# Design review: a minibinder against a DUF2237 domain-containing protein

The starting design is a 70-residue minibinder that rests its second helix and the following loop against its target, a DUF2237 domain-containing protein.

Target sequence: MKLVILTIFLFSIDVTSSKVEQTNVFGKRLQSCSTSPLTGYYRTGSCEWHGSSDYGVHTICAQMTNEFLAFTRSHGNDLSTSQNSSGFPGLHENDRWCLCAARWQEALAAKVAPPVILQATHRITLEYTKLSELRKNAYRNKNQRRMQPKK

Starting binder: DDDDDDDDDALRRLERYYSPEVLEFMKLRYRRHGLPPDPRFNPFGDGPGDRLSPEVRELIERYLRRYLRR

A model of the two together, with the target as the first chain:
Amino acid sequence: MKLVILTIFLFSIDVTSSKVEQTNVFGKRLQSCSTSPLTGYYRTGSCEWHGSSDYGVHTICAQMTNEFLAFTRSHGNDLSTSQNSSGFPGLHENDRWCLCAARWQEALAAKVAPPVILQATHRITLEYTKLSELRKNAYRNKNQRRMQPKK
Amino acid sequence: DDDDDDDDDALRRLERYYSPEVLEFMKLRYRRHGLPPDPRFNPFGDGPGDRLSPEVRELIERYLRRYLRR
């Protein structure tokens, strides 16, 4: 796997950095996840992927539930407590955050996975979880429920 | 019992800190990229500034190195 990334770098001479196309799980332009709170491994507001420096693959844009926040805190992933030194205010229900793929899968196995905003979830996520599982847990707002197809 | 129980001991101790899902993900990342580059950083945390204790960091390194030796 590393050789594929290295090969692309060797054939693309760029003195600043290689640009990685930011596409969602549908192959479309990656949408923003949240700027308040400001999320993303690179703190851009989007669940961007720029390679192996993001060891945890923080590419799933999820909407927080109190159940998930309590669950993930009890499993060593405390997102609820503020960290003033870093400016992290702690997450609350309905905040959106770019989650580590493993933490979302851990929650899925425990049946407490938070809803996923598919258009804001990076396609690299599909190397670690199935699109069918993400779609089963997709965020749906009230307007989308009324547009459910009949027949 | 077997004198080579150190690998099993490291796995059992890690299971007190991490679910099977996180441990399996850890194995996949290690095979692709080696050990995490910053020993203080918790790569499986979603919050800013999460840190691993030295004991947990050593367990992870011991477990992952031996996993690759097969």

Binder S19, E21 and V22 gather around E106 on a target helix. Binder F25 lies among target G56, V57, A101, A102 and Y128, while binder R29 and R32 reach target Y128 and E127, respectively. The binder loop then curls around target Y55 and sets D46 against target N77, L79, L99 and C100.

All structures and outcomes here are computed predictions, untested by experiment. Each round makes substitutions in the template, meaning the best design so far.

## 1. R29Q

R29Q is predicted to be advantageous and enters the template. In the binder's second helix, arginine hydrogen-bonds to target Y128 and the backbones of D54 and Y55. Glutamine gives up target D54 and V57, keeps the bonds to Y55 and Y128, and adds one from its own backbone to Y55. A shorter, neutral side chain may fit better between these tyrosines.

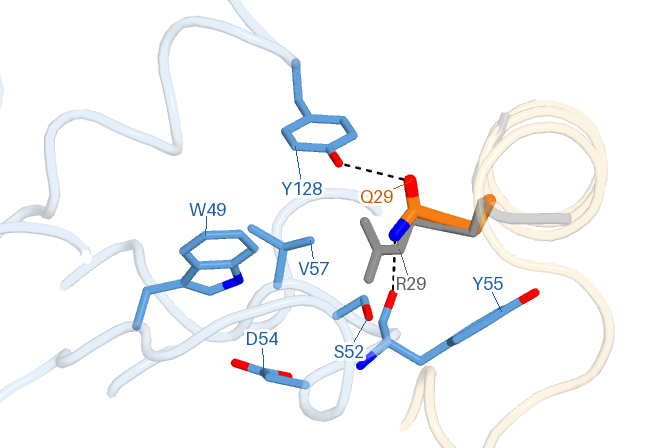
R29Q near target D54, Y55, V57 and Y128, with the old side chain gray, the new one orange and target residues blue. The close-ups each come from a single predicted structure, whose polar contacts are dashed; the text counts only contacts that most of the models share.

## 2. R32H

R32H is predicted to be tolerated, with no real change, so the template stays. The arginine forms a salt bridge with target E127 and a hydrogen bond with Y128, whereas histidine makes no lasting contact. Those interactions appear dispensable here.

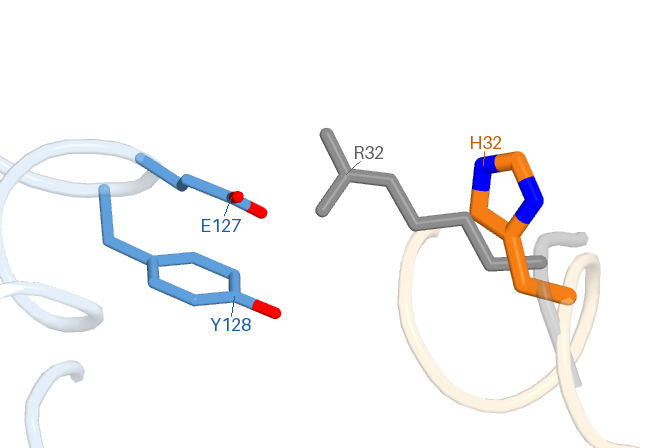
R32H beside target E127 and Y128.

## 3. E21F and F44L

Together, E21F and F44L are predicted to be damaging and are dropped. On the helix, F21 meets target E106 and A109 as glutamate does. In the loop, L44 keeps the backbone hydrogen bond to target R103 but loses the ring's contact with Y55. Binder P37 also leaves Y55, and binder F25 leaves target A101. Looser packing around Y55 is a plausible cause, though neither substitution is tested alone.

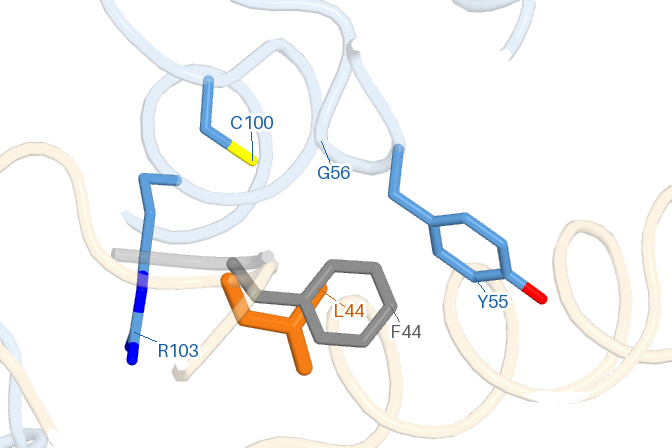
F44L with target Y55, G56, C100 and R103.

## 4. S19R, E21K and L35G

The prediction for S19R, E21K and L35G is severely damaging, and the template stands. The variant cannot be placed reliably on the target. In the template, S19 hydrogen-bonds to target E106, E21 lies against E106 and A109, and L35 grazes target Y55. Losing the serine's bond or loosening the loop with glycine could contribute, but the effects cannot be separated.

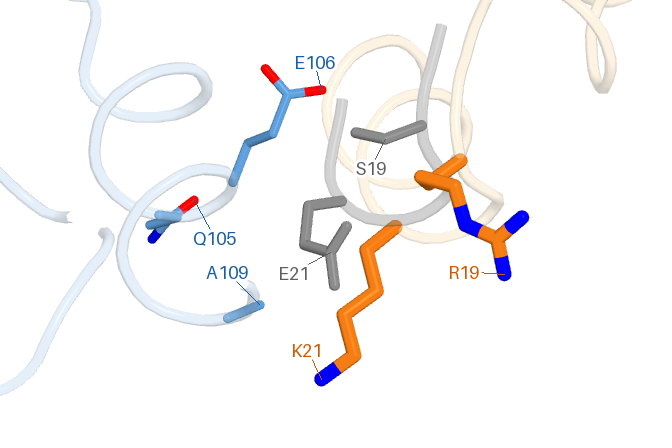
S19R and E21K near target Q105, E106 and A109, with the variant laid onto the earlier design's pose.

## 5. Y17R and R32K

Y17R with R32K is predicted to be tolerated, without a gain to carry forward. Position 17, in the binder's first helix, only brushes target H75 with either side chain. Lysine at 32 preserves the positive charge and the salt bridge to target E127, while the hydrogen bond to Y128 goes at no evident cost.

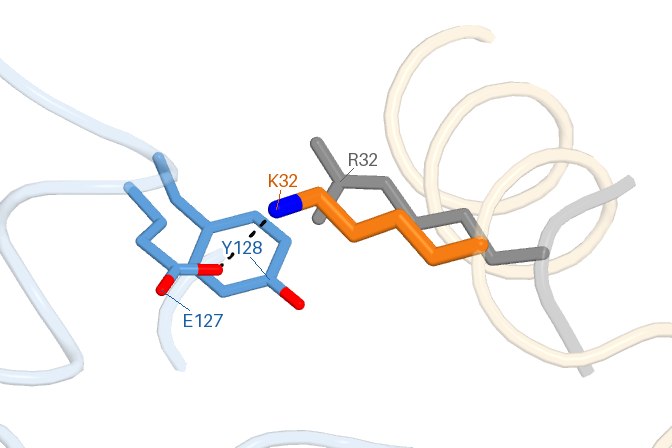
R32K beside target E127 and Y128.

## 6. L35M, P37S and D46N

Combining L35M, P37S and D46N is predicted to be tolerated, and the template is unchanged. Binder M35 stays at the fringe of target Y55, and S37 loses the proline's contact there, while binder Y30 gains one.

Further along the loop, N46 abandons the aspartate's network with target N77, L79, W97, L99 and C100, instead meeting F88 and bonding through its backbone to R43. Binder F44 loses its bond to target R103, and binder P48 leaves F88. The contacts do not explain why so much rearrangement matters so little.

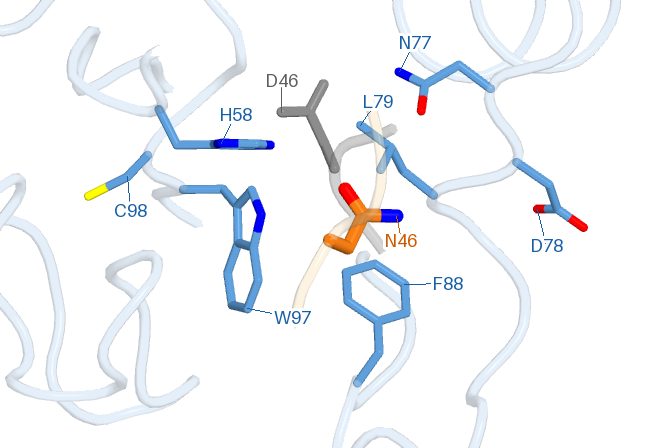
D46N among target H58, N77, L79, F88 and W97.

## 7. Q29A, Y30F and G34D

Q29A, Y30F and G34D are predicted to be severely damaging as a set, and none is kept. Alanine lacks the glutamine's hydrogen bonds to target Y55 and Y128. Binder positions 30 and 34 lose their backbone bonds to Y55, although F30 rests against it, and binder L28 parts from Y128. Dismantling this polar network probably explains the result, with no single substitution isolated as the cause.

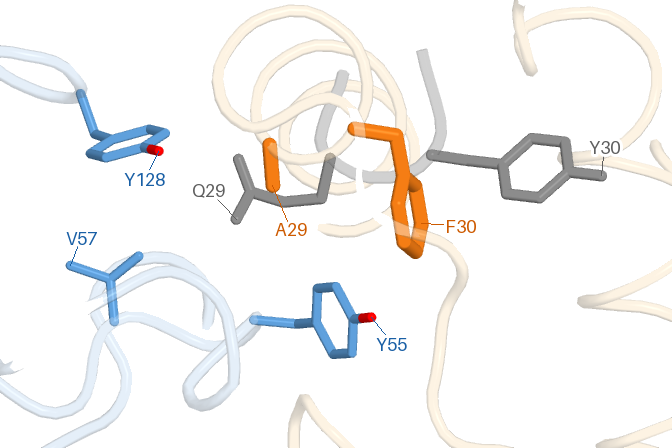
Q29A and Y30F near target Y55, V57 and Y128.

## 8. V22F

On its own, V22F is predicted to be severely damaging, so valine stays. It sits on the second helix against target R103 and E106, and with phenylalanine no dependable bound arrangement emerges. The likely reason is that the gap between the helices cannot take an aromatic ring.

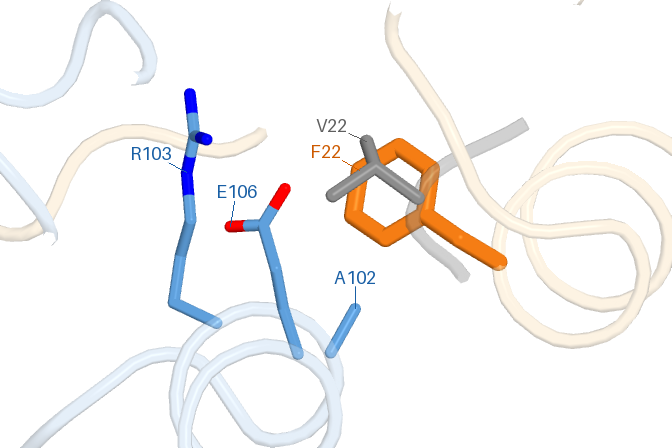
V22F with target A102, R103 and E106.

## 9. R32V

R32V is predicted to be damaging and is set aside. Valine loses the arginine's links to target E127 and Y128, while binder H33 and L35 gain backbone bonds to target Y55. Histidine loses the same links without penalty, so that loss is an insufficient explanation. Valine's nonpolar, branched side chain may suit this helical site poorly.

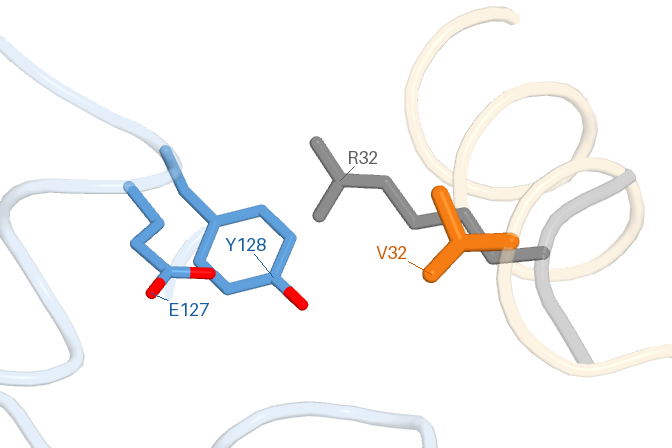
R32V beside target E127 and Y128.

## 10. E21D, L35K and F44L

This round joins E21D, L35K and F44L and is predicted to be severely damaging, leaving the template in place. Beforehand, binder E21 touches target E106 and A109, L35 skims target Y55, and F44 leans on that tyrosine. The variant has no trustworthy placement from which to read contacts. F44L also features in round 3, which casts suspicion on it without proving it responsible.

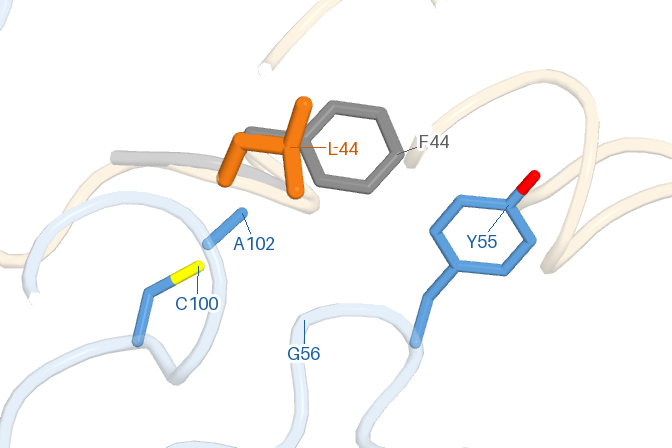
F44L with target Y55, G56, C100 and A102.

## 11. G45S and G47A

The loop substitutions G45S and G47A are predicted to be advantageous, and both join the template. Serine keeps the backbone hydrogen bond to target H58. Where G47 only grazes target R43, N77 and L79, alanine settles against F88. Binder P48 gains target W97, while binder V22 loses E106. Added nonpolar contact and a less flexible loop may both help, and the credit belongs to the pair.

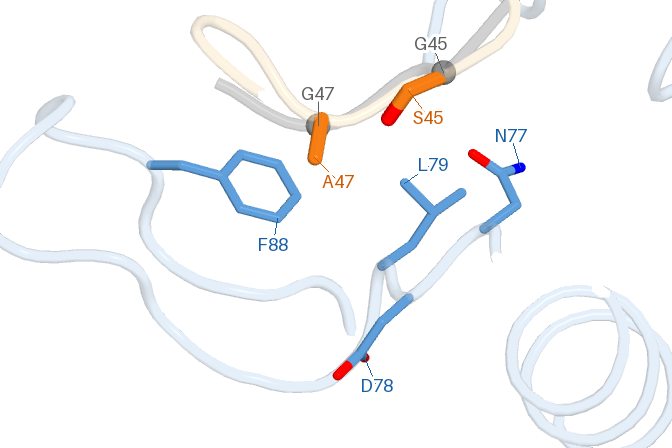
G47A and G45S near target N77, D78, L79 and F88.

## 12. P36K

For P36K the predicted effect is damaging, and proline is retained. Its ring lies against target Y55, whereas lysine finds no steady partner. Binder G34 also loses its backbone bond to Y55, although binder L35 gains contact there. Proline probably both covers the tyrosine and shapes the loop around it.

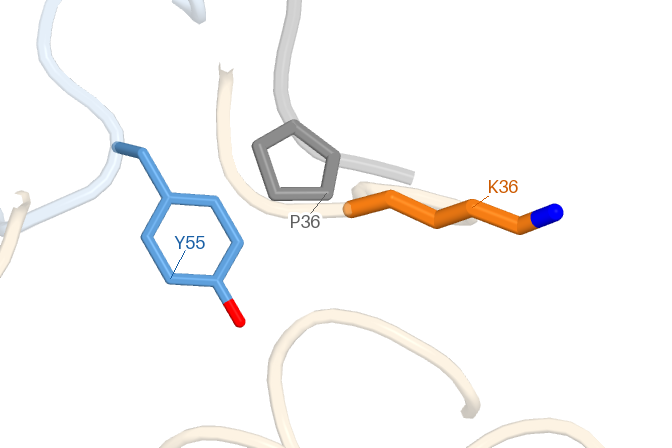
P36K beside target Y55, with the old binder laid onto the new pose.

## 13. F41L

F41L is predicted to be tolerated, making no real difference, and is not adopted. Neither side chain at this loop position holds a contact with the target, which fits the neutral result.

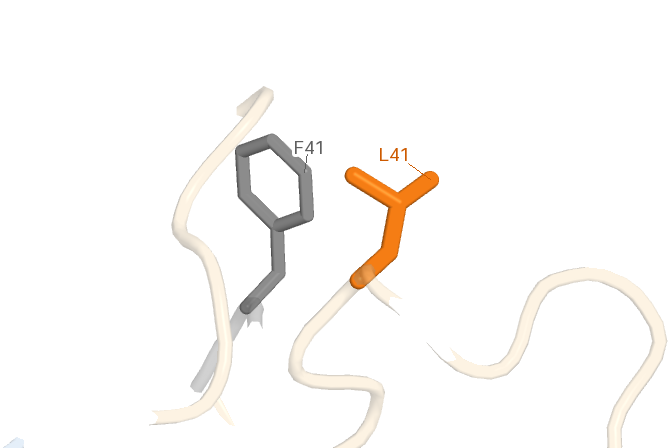
F41L, with no target residue close enough to draw.

## 14. L28A

Shortening a helix side chain with L28A is predicted to be tolerated, and the template keeps leucine. Alanine no longer reaches target Y128, suggesting that this nonpolar contact adds little.

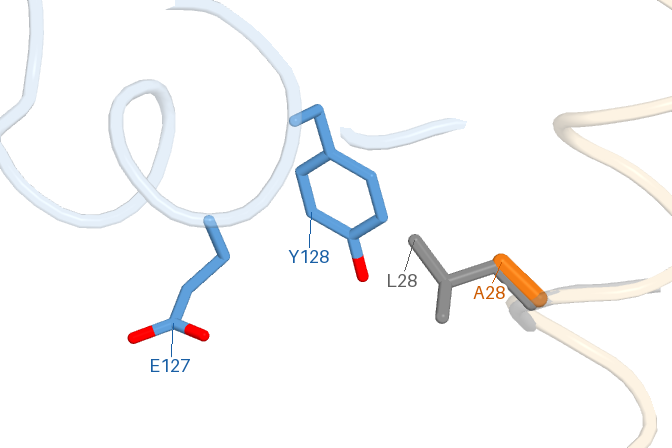
L28A near target E127 and Y128.

## 15. D2A, E21I and L35S

D2A, E21I and L35S are together predicted to be advantageous, and all pass into the template. Binder position 2 has no steady target contact either way, and position 35 remains marginal to target Y55. I21 keeps contact with target Q105 and E106 but releases A109. Elsewhere, binder P37 gains target S53, and binder F44 gains G56 and C100. Removing a negative charge beside E106 may help, as may a closer-fitting loop, but the individual contributions are unknown.

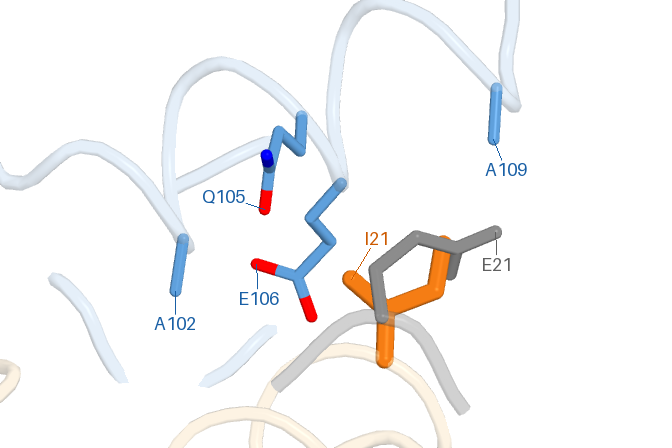
E21I with target A102, Q105, E106 and A109.

## 16. F25Y

Adding a hydroxyl through F25Y is predicted to be damaging, so phenylalanine remains. Tyrosine bonds to the backbone of target Y128 and touches Q105, but leaves G56 and V57. Although binder F44 gains target A102, binder G34 and P36 lose Y55, and binder P37 loses S53. The hydroxyl seems to shift the ring within a largely nonpolar pocket and unsettle the neighbouring loop.

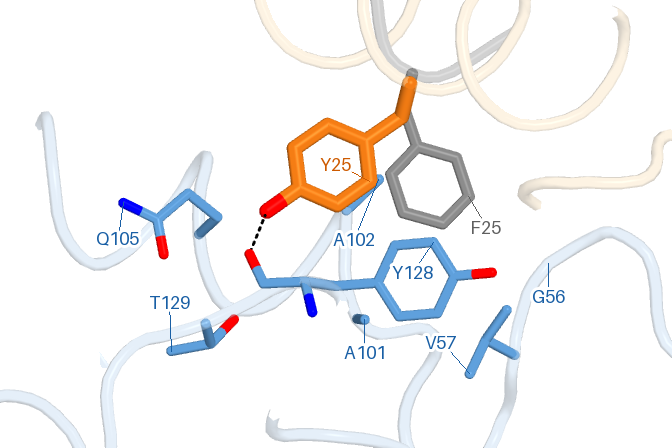
F25Y among target G56, V57, A101, A102, Q105 and Y128.

## 17. H33Y

H33Y is predicted to be tolerated but brings no gain, and the template holds. At the end of the second helix, either ring rests against target S52, so the two appear interchangeable.

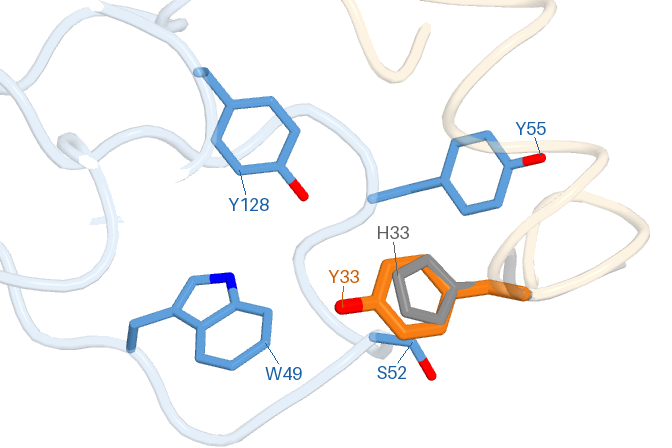
H33Y near target W49, S52, Y55 and Y128.

## 18. R32F

The prediction for R32F is damaging, and arginine stays. In this template it lies along target Y128 and hydrogen-bonds to it, while phenylalanine makes no stable contact. With histidine and lysine tolerated and valine damaging, the position seems to prefer polarity over any particular contact.

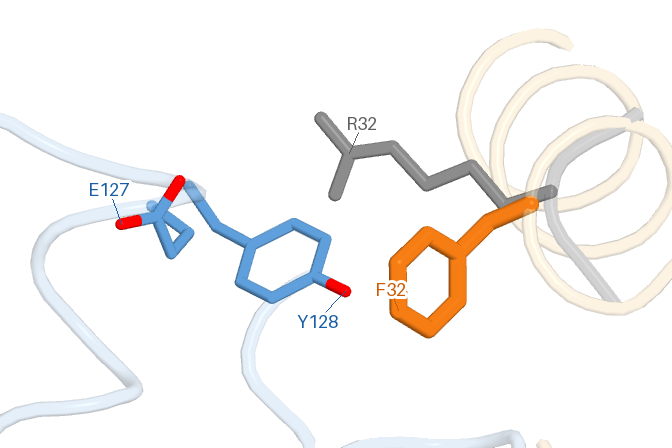
R32F beside target E127 and Y128.

## The resulting design

The best design is the template from round 15, carrying D2A, E21I, R29Q, L35S, G45S and G47A. It is predicted to be far better than the start, and its interface is modelled with confidence.

Final binder: DADDDDDDDALRRLERYYSPIVLEFMKLQYRRHGSPPDPRFNPFSDAPGDRLSPEVRELIERYLRRYLRR

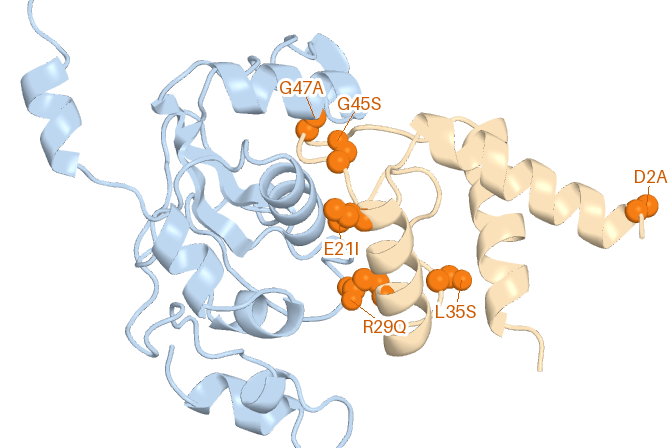
The final complex, with the target pale blue, the binder pale orange and side chains that differ from the start as orange spheres.

## What this target wants from a binder

The predictions favor a helix and loop that enclose target Y55 while engaging Y128 and the helix bearing R103 and E106. On the binder helix, that means a compact side chain such as valine at 22, phenylalanine at 25, hydrogen-bonding glutamine at 29 and a polar residue at 32. In the loop, they favor proline at 36 and, on evidence from combined substitutions only, glycine at 34 and phenylalanine at 44. Serine at 45 and alanine at 47 are favored as a pair, with the alanine against target F88, and isoleucine at 21 belongs to another favored combination.

Binder positions 28, 33 and 41 accept the changes tried, and even the well-connected D46 can become asparagine alongside other substitutions. The predictions argue against a bulky ring at 22, a hydroxyl on the ring at 25, nonpolar residues at 32, and changes that strip the binder's backbone hydrogen bonds to target Y55.